# Design review of a nanobody against a DNA-binding protein

The starting design is a 121-residue nanobody that sits against its target, a DNA-binding protein, using all three CDR loops and part of its framework.

Target sequence: MMTKHLNQLDLARRWSMSPRTLERWRWTGEGPRFLKVGKRVVYRLDDIETFEAERMQASTASRTPLQGKTSAN

Starting design: EVQLVESGGGLVQPGGSLRLSCAASGFSVDDYDMGWFRQAPGQEREFVAAINDYLGSTDYSDSAEGRFTISRDNAKNTVYLQMNSLKPEDTGVYFCARQESDEDYGRINVWGQGTQVTVSS

Predicted structure:
Amino acid sequence: MMTKHLNQLDLARRWSMSPRTLERWRWTGEGPRFLKVGKRVVYRLDDIETFEAERMQASTASRTPLQGKTSAN
Amino acid sequence: EVQLVESGGGLVQPGGSLRLSCAASGFSVDDYDMGWFRQAPGQEREFVAAINDYLGSTDYSDSAEGRFTISRDNAKNTVYLQMNSLKPEDTGVYFCARQESDEDYGRINVWGQGTQVTVSS
């Protein structure tokens, strides 16, 4: 079974964001799960897609009144 | 045994400076992302600064940017936080942290015991 991984720069490119945001999110817990392999940080594609799915489901404007909110820390 | 011991806190007047130290044992500080957090009474721990291992980059919270500098000395296995232009809102317990990966069932950094910083006139 093949598990696909993205490094920090690949994920930043995928989301069109600064790699520094991903670095901050690892400390604050705002981003997807990650792995450390030696000195390198990698993200499993499955964890990335789970994170994406959760954020696509979040909306305060068009849903029943549930506690669907951003997780700012 | 992995251990982080913070020191260098104290009482200082607004505008003053302090240098915090975080002595690590049981691992090398150049092998991990290291950071500083702080906690005021009744507040959650908040991110202050990090020095990330892979690219050697540093990151600072908005309140720390321009006033605080994180650094490390691999020979002494120690991480520092130089704090300048201190303000009363910087008051709190400062914790050194080693970042862990989420494989460990959640986001559990390794923490030191903290060192108190008090900024008051």
């Amino acid at each position: 079974m093949m598990t696909k991984h993205l490094n920090q720069l690949d994920l930043a490119r995928r989301w069109s964001m600064s790699p520094r945001t991903l670095e901050r999110w690892r400390w604050t817990g705002e981003g997807p799960r990650f792995l450390k392999v030696g000195k390198r940080v990698v993200y499993r594609l499955d964890d990335i897609e789970t994170f994406e799915a959760e954020r696509m489901q979040a909306s305060t404007a068009s849903r029943t009144p549930l506690q669907g909110k951003t997780s700012a820390n | 045994e992995v251990q982080l011991v913070e020191s260098g806190g104290g009482l200082v007047q607004p505008g003053g400076s302090l240098r915090l130290s975080c002595a690590a044992s049981g691992f090398s500080v150049d092998d991990y992302d290291m950071g500083w957090f702080r906690q005021a009474p009744g507040q959650e721990r908040e991110f202050v600064a990090a020095i990330n291992d892979y690219l050697g980059s540093t990151d600072y919270s908005d309140s720390a940017e321009g006033r605080f500098t994180i650094s490390r000395d691999n020979a002494k296995n120690t991480v520092y936080l130089q704090m300048n232009s201190l303000k009363p809102e910087d008051t709190g317990v400062y914790f050194c942290a080693r970042q862990e990966s989420d494989e460990d069932y959640g986001r559990i950094n390794v923490w030191g015991q903290g060192t108190q910083v008090t900024v008051s006139s």

Numbering is sequential along each chain, with no antibody scheme. Binder residues F37, F47, A50, A97, Q99 and N109 surround W27 on a target helix. Binder D31, D33 and D59 form salt bridges with target K39, K36 and R24 respectively, while CDR3 lies along target R33 to K36. All structures and changes in binding described here are computed predictions, and none has been checked by measurement.

1. The edits are Y54→T and L55→D in CDR2, where Y54 rests against target R40 and L55 has no lasting contact. With both applied, binding is predicted to be enhanced, and this mutant becomes the parent sequence. Neither new residue holds the target, but binder Y105 gains contacts with target H5 and R33 as binder D102 releases target R33 and the F34 backbone. The benefit may be indirect and cannot be assigned to either edit.

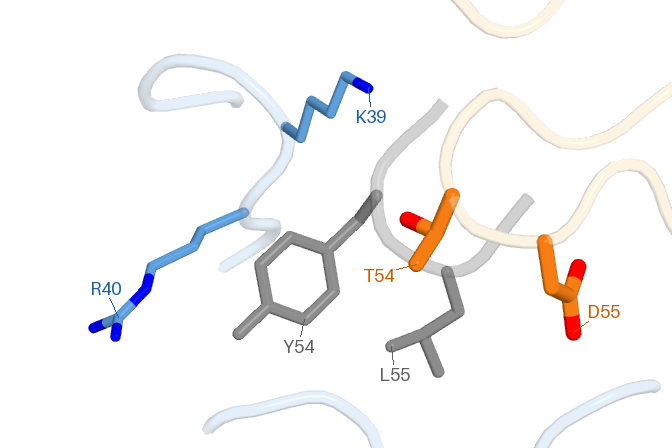
Y54→T and L55→D near target K39 and R40, with old side chains gray, new ones orange and target residues blue. Throughout, dashed lines are the polar contacts of just the one model drawn; the text follows the consensus of the predictions, so the two can differ.

2. Y105→L and R107→L alter CDR3. Y105 lies against target H5, R33, F34, L35 and R44, hydrogen-bonding to H5 and pairing backbones with F34, while R107 touches target G29 and F34. The mutant is expected to bind far less strongly. No reliable bound structure emerges, possibly because leucine replaces neither the broad ring nor the polar groups.

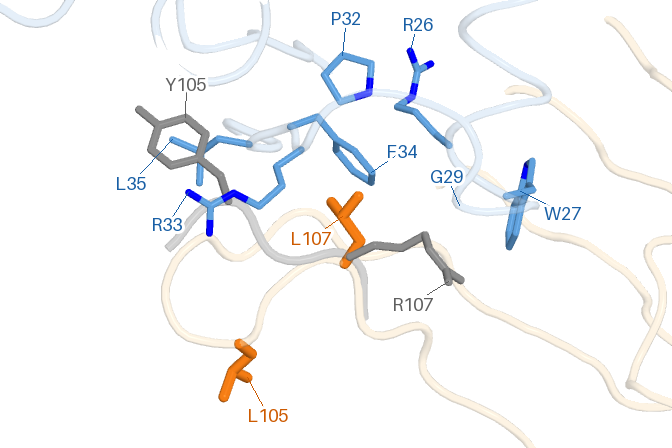
Y105→L and R107→L overlaid on the parent's pose, near target G29, R33 and F34.

3. M34→K changes a CDR1 residue that grazes target W27, and D59→Q changes the CDR2 partner of target R24. The pair greatly weakens predicted binding, and the binder cannot be placed with confidence. Glutamine cannot form the salt bridge, and lysine puts a charge where side chains usually face the nanobody core, so either could be responsible.

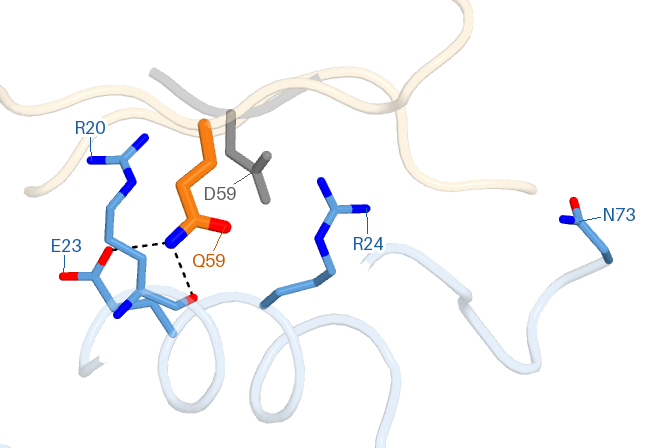
D59→Q near target R20, E23 and R24.

4. Y105→T and R107→P replace the tyrosine spanning target H5 and R33 to L35, and the arginine beside target G29 and F34. Benchmarked against the parent sequence, the mutant ranks lower for predicted binding. T105 makes no lasting contact, P107 only brushes the target, and binder Q99 and S101 lose their hydrogen bonds to target K36. CDR3 appears to loosen beyond the edited positions.

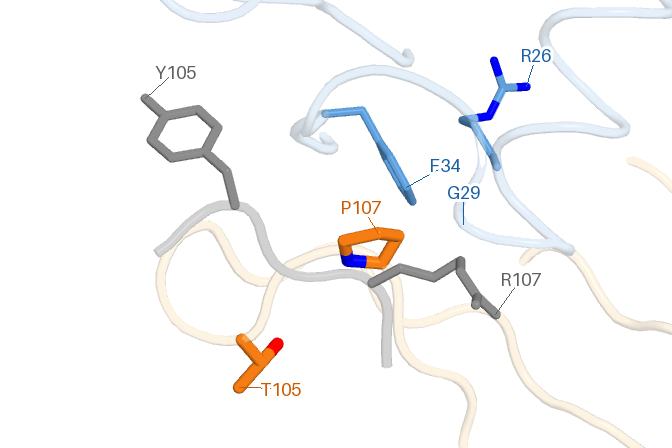
Y105→T and R107→P near target R26, G29 and F34, with the parent overlaid on the new pose.

5. Y105→V alone exchanges the ring lying against target H5, R33 and R44 for a short, branched side chain. With this edit, modelled binding is sharply reduced, and no dependable pose is found. This isolates position 105 and suggests that hydrophobicity cannot stand in for tyrosine's reach and hydrogen bonding.

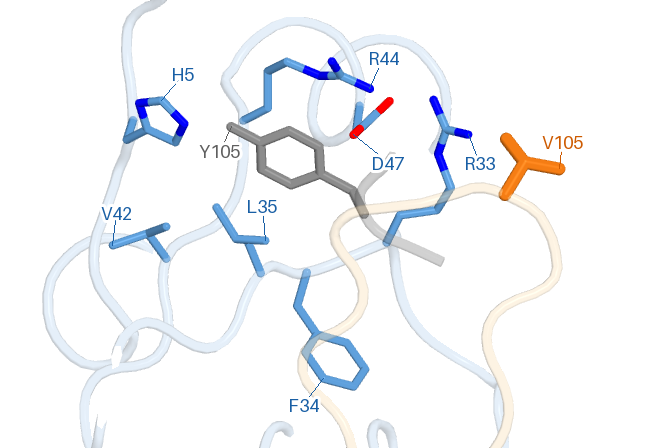
Y105→V overlaid on the parent's pose, near target H5, R33, F34 and R44.

6. D30→E lengthens a CDR1 residue that skims target K39, and Y105→V again removes the ring beside target H5. The mutant is predicted to bind far less strongly. Its placement is unresolved, and since valine alone does similar damage, little can be learned about E30.

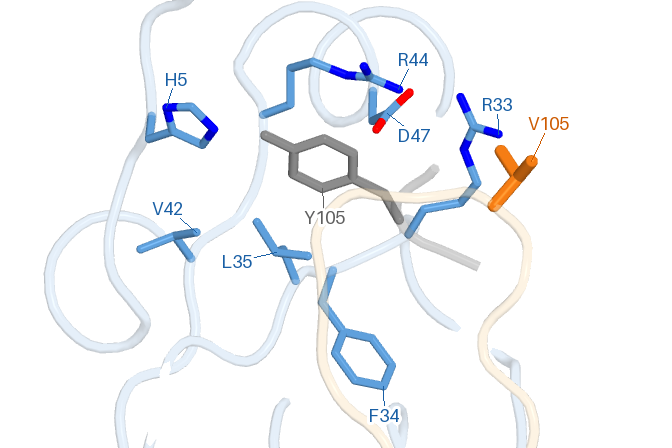
Y105→V overlaid on the parent's pose, near target H5, L35 and R44.

7. E100→D and N109→F alter CDR3, where E100 lightly touches target F34 and K36 and N109 rests on target W27. The pair strengthens computed binding, and both edits join the parent sequence. D100 stays peripheral, F109 lies against W27, and binder Q99 gains packing on target K36, although binder A97 loses W27. An aromatic partner for the tryptophan is a plausible explanation, but the edits are not tested separately.

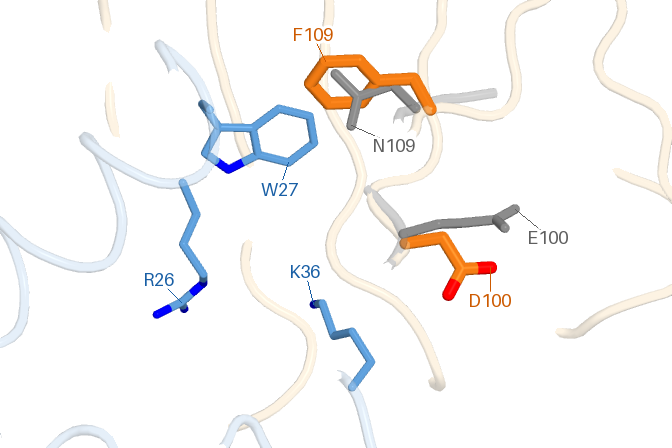
N109→F and E100→D near target R26, W27 and K36.

8. S101→Y and R107→E replace two CDR3 residues that hydrogen-bond to the target backbone, S101 at K36 and R107 now at W27 and T28. Against the parent sequence, the mutant ranks far lower for predicted binding. It has no trustworthy pose. Tyrosine may crowd the target strand, and glutamate cannot donate hydrogen bonds to backbone carbonyls as arginine can.

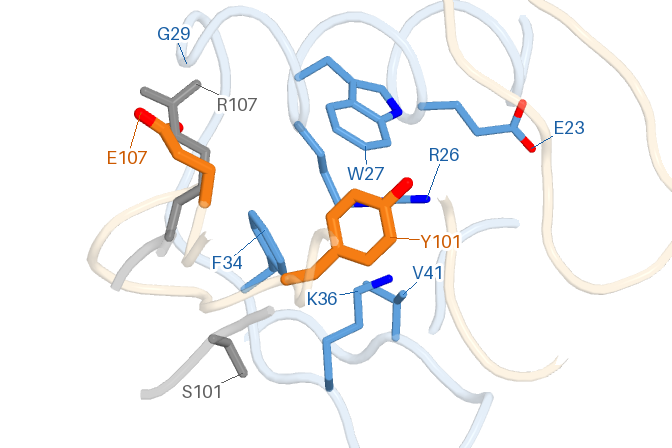
R107→E and S101→Y overlaid on the parent's pose, near target W27, F34 and K36.

9. Y105→T and R107→P are now made alongside D100 and F109, replacing the hydrogen-bond partners of target H5, W27 and T28. With them applied, binding is expected to be greatly reduced. T105 again finds no steady partner, and P107 merely grazes target R26 and F34. The updated parent sequence apparently still depends on one or both original side chains.

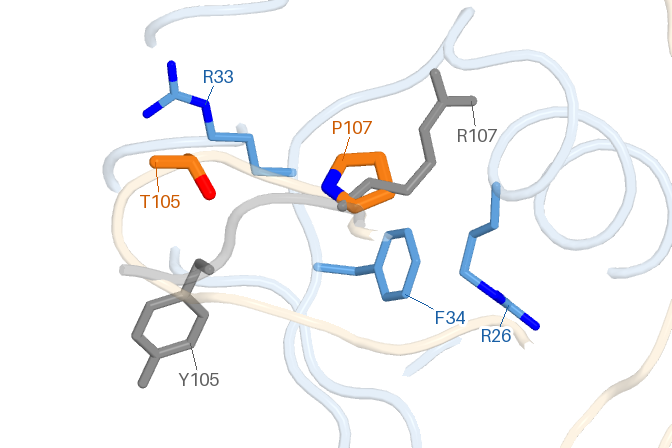
Y105→T and R107→P near target R26, R33 and F34, with the parent overlaid on the new pose.

10. D53→A trims a CDR2 residue at the edge of target K39, and Y105→G removes the side chain reaching target H5 and R44. The mutant is modelled to bind less strongly. G105 keeps only the backbone bond to target F34, and binder D31 loses its salt bridge to K39. Backbone pairing seems insufficient without the ring, though the second edit complicates that reading.

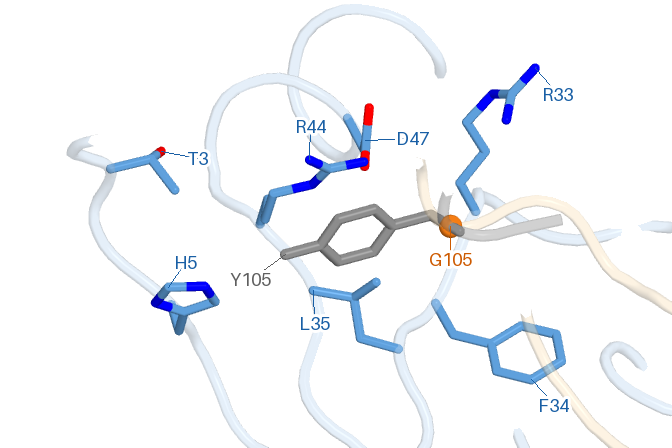
Y105→G near target H5, R33, F34 and R44.

11. D33→W replaces the CDR1 salt-bridge partner of target K36, and F109→I replaces a ring on target W27. The pair leaves predicted binding about as it is and is not carried forward. W33 meets target E23, I109 stays on W27, and binder D30, D31 and Y32 gain contacts with target K39 or K36. These may offset the lost salt bridges to both lysines.

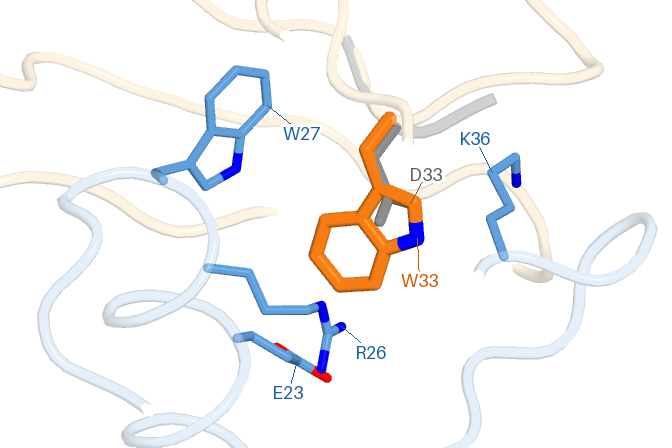
D33→W near target E23, W27 and K36.

12. R107→W replaces the arginine bonded to the backbone of target W27 and T28, while F109→Y adds a hydroxyl to the ring against W27. Compared with the parent sequence, the mutant ranks far lower for computed binding. No convincing complex results, so the cause is uncertain. A rigid indole may fit poorly at 107, or the hydroxyl may be buried without a partner.

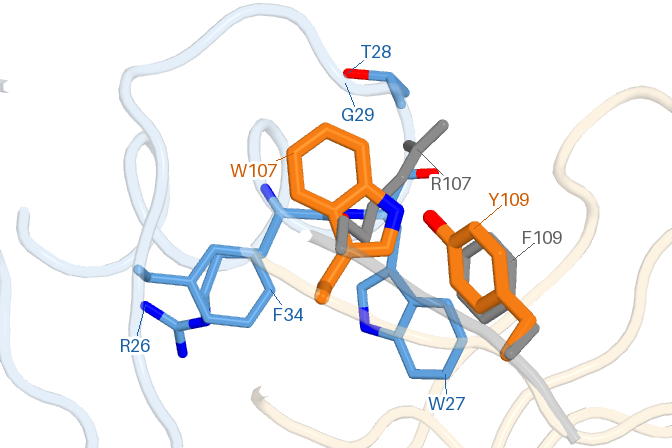
R107→W and F109→Y overlaid on the parent's pose, near target W27, T28 and F34.

13. D33→L alone swaps the acid paired with target K36 for a nonpolar side chain. With it applied, predicted binding is greatly reduced. L33 touches target W27, but binder Q99 loses its hold on K36, and a new salt bridge from binder D53 to that lysine does not make up the difference. Losing D33 seems costly unless other contacts compensate, as they may in the tryptophan mutant.

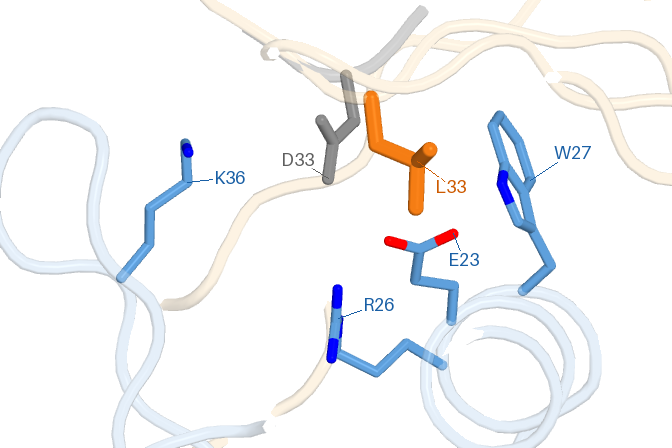
D33→L near target W27 and K36.

14. M34→V changes the residue just touching target W27, and S101→N enlarges the serine fitted against target F34, L35 and K36. The mutant is expected to bind far less strongly, and its position on the target is unclear. Position 101 may have little spare room, or valine may disturb the core beneath CDR1.

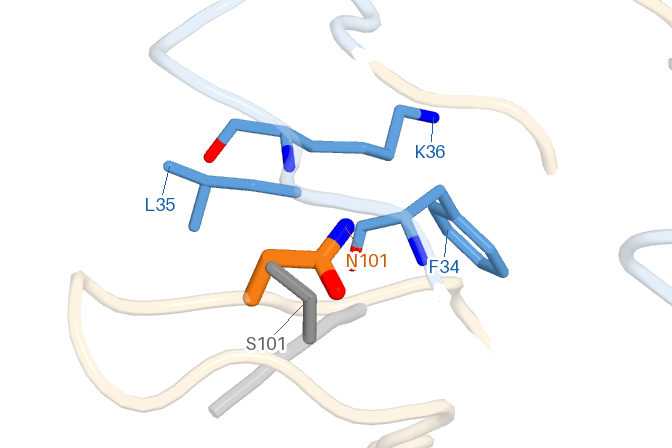
S101→N near target F34, L35 and K36.

15. D33→E and D100→E each lengthen an acid, the first paired with target K36 and the second skimming target F34 and K36. Together they greatly weaken modelled binding. E33 keeps the salt bridge and adds one to target R26, and E100 stays peripheral, but binder S101 loses target F34 and binder D104 loses target R33. The extra length may displace CDR3, although the contacts do not clearly explain so large a loss.

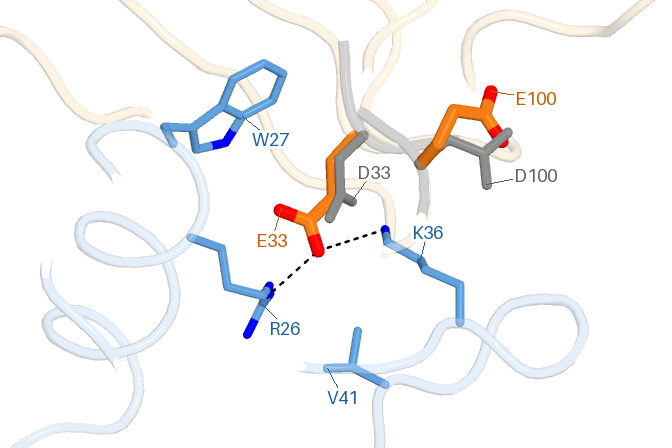
D33→E and D100→E near target R26, W27 and K36.

16. D53→A alone removes the CDR2 acid that brushes target K39. Benchmarked against the parent sequence, the mutant ranks higher for predicted binding and takes its place. A53 still hardly reaches K39, and binder D31 loses its salt bridge there, so the contacts do not explain the gain. The result does point to Y105→G as the harmful edit in mutant 10.

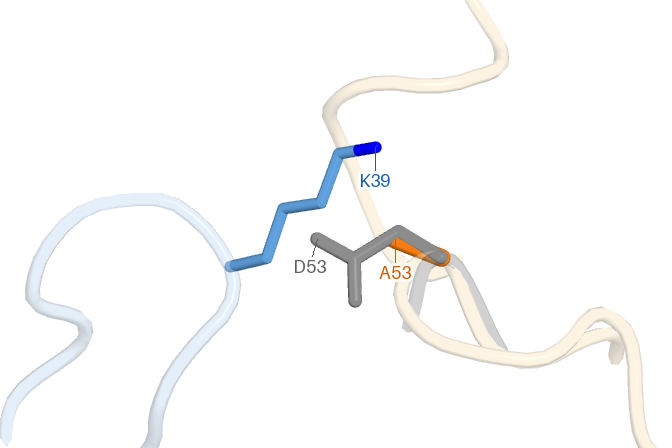
D53→A near target K39, with the parent overlaid on the new pose.

17. Y105→T and R107→P are made with A53 present, where Y105 still spans target H5 and R33 to L35 and R107 bonds to the backbone of target W27. With both applied, binding is predicted to be reduced. T105 only grazes target K69, and P107 has no lasting contact. Binder D102 takes up target R33 and the F34 backbone, apparently an incomplete substitute for tyrosine.

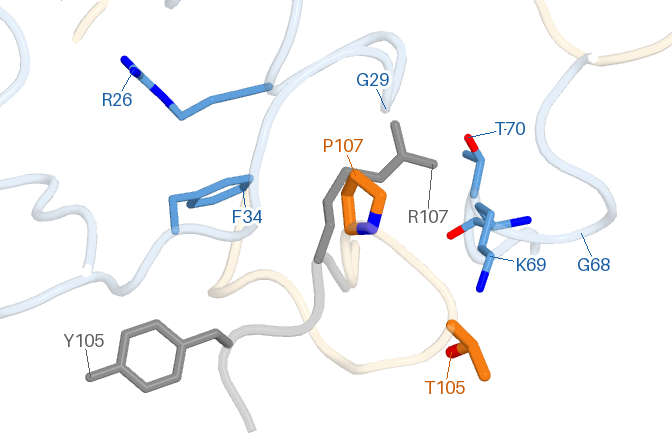
Y105→T and R107→P near target F34 and K69, with the parent overlaid on the new pose.

The best design overall is mutant 16, which carries D53→A, Y54→T, L55→D, E100→D and N109→F. It ranks far above the starting design for predicted binding, and its interface is modelled with moderate confidence.

Final design: EVQLVESGGGLVQPGGSLRLSCAASGFSVDDYDMGWFRQAPGQEREFVAAINATDGSTDYSDSAEGRFTISRDNAKNTVYLQMNSLKPEDTGVYFCARQDSDEDYGRIFVWGQGTQVTVSS

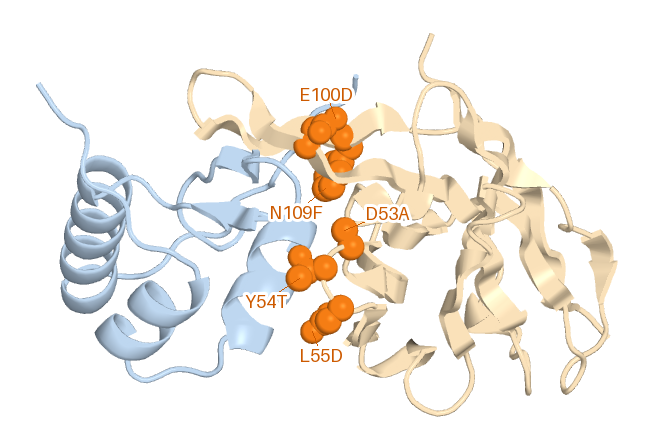
The final complex, with the target pale blue, the binder pale orange and side chains that differ from the start as orange spheres.

The predictions favor a binder that encloses target W27 and runs CDR3 along target R33 to K36. Around W27 they favor binder F37, F47, A50 and Q99, with a nonpolar residue at 109: phenylalanine is in the best design, and isoleucine is tolerated alongside D33→W. The clearest preference is tyrosine at binder 105, which combines broad packing with hydrogen bonding. A small serine at 101 and arginine at 107, both bonding to the target backbone, also appear favored, though that evidence comes from paired edits.

Binder aspartates at 33 and 59 suit target K36 and R24, but acidity is not favored everywhere. Alanine ranks above aspartate at binder 53, and the best design has no salt bridge to target K39. The predictions argue against smaller, nonaromatic residues at binder 105 and leucine at 33. Less directly, they discourage glutamate at 33, bulk at 101, neutralizing D59, and replacing M34 or R107.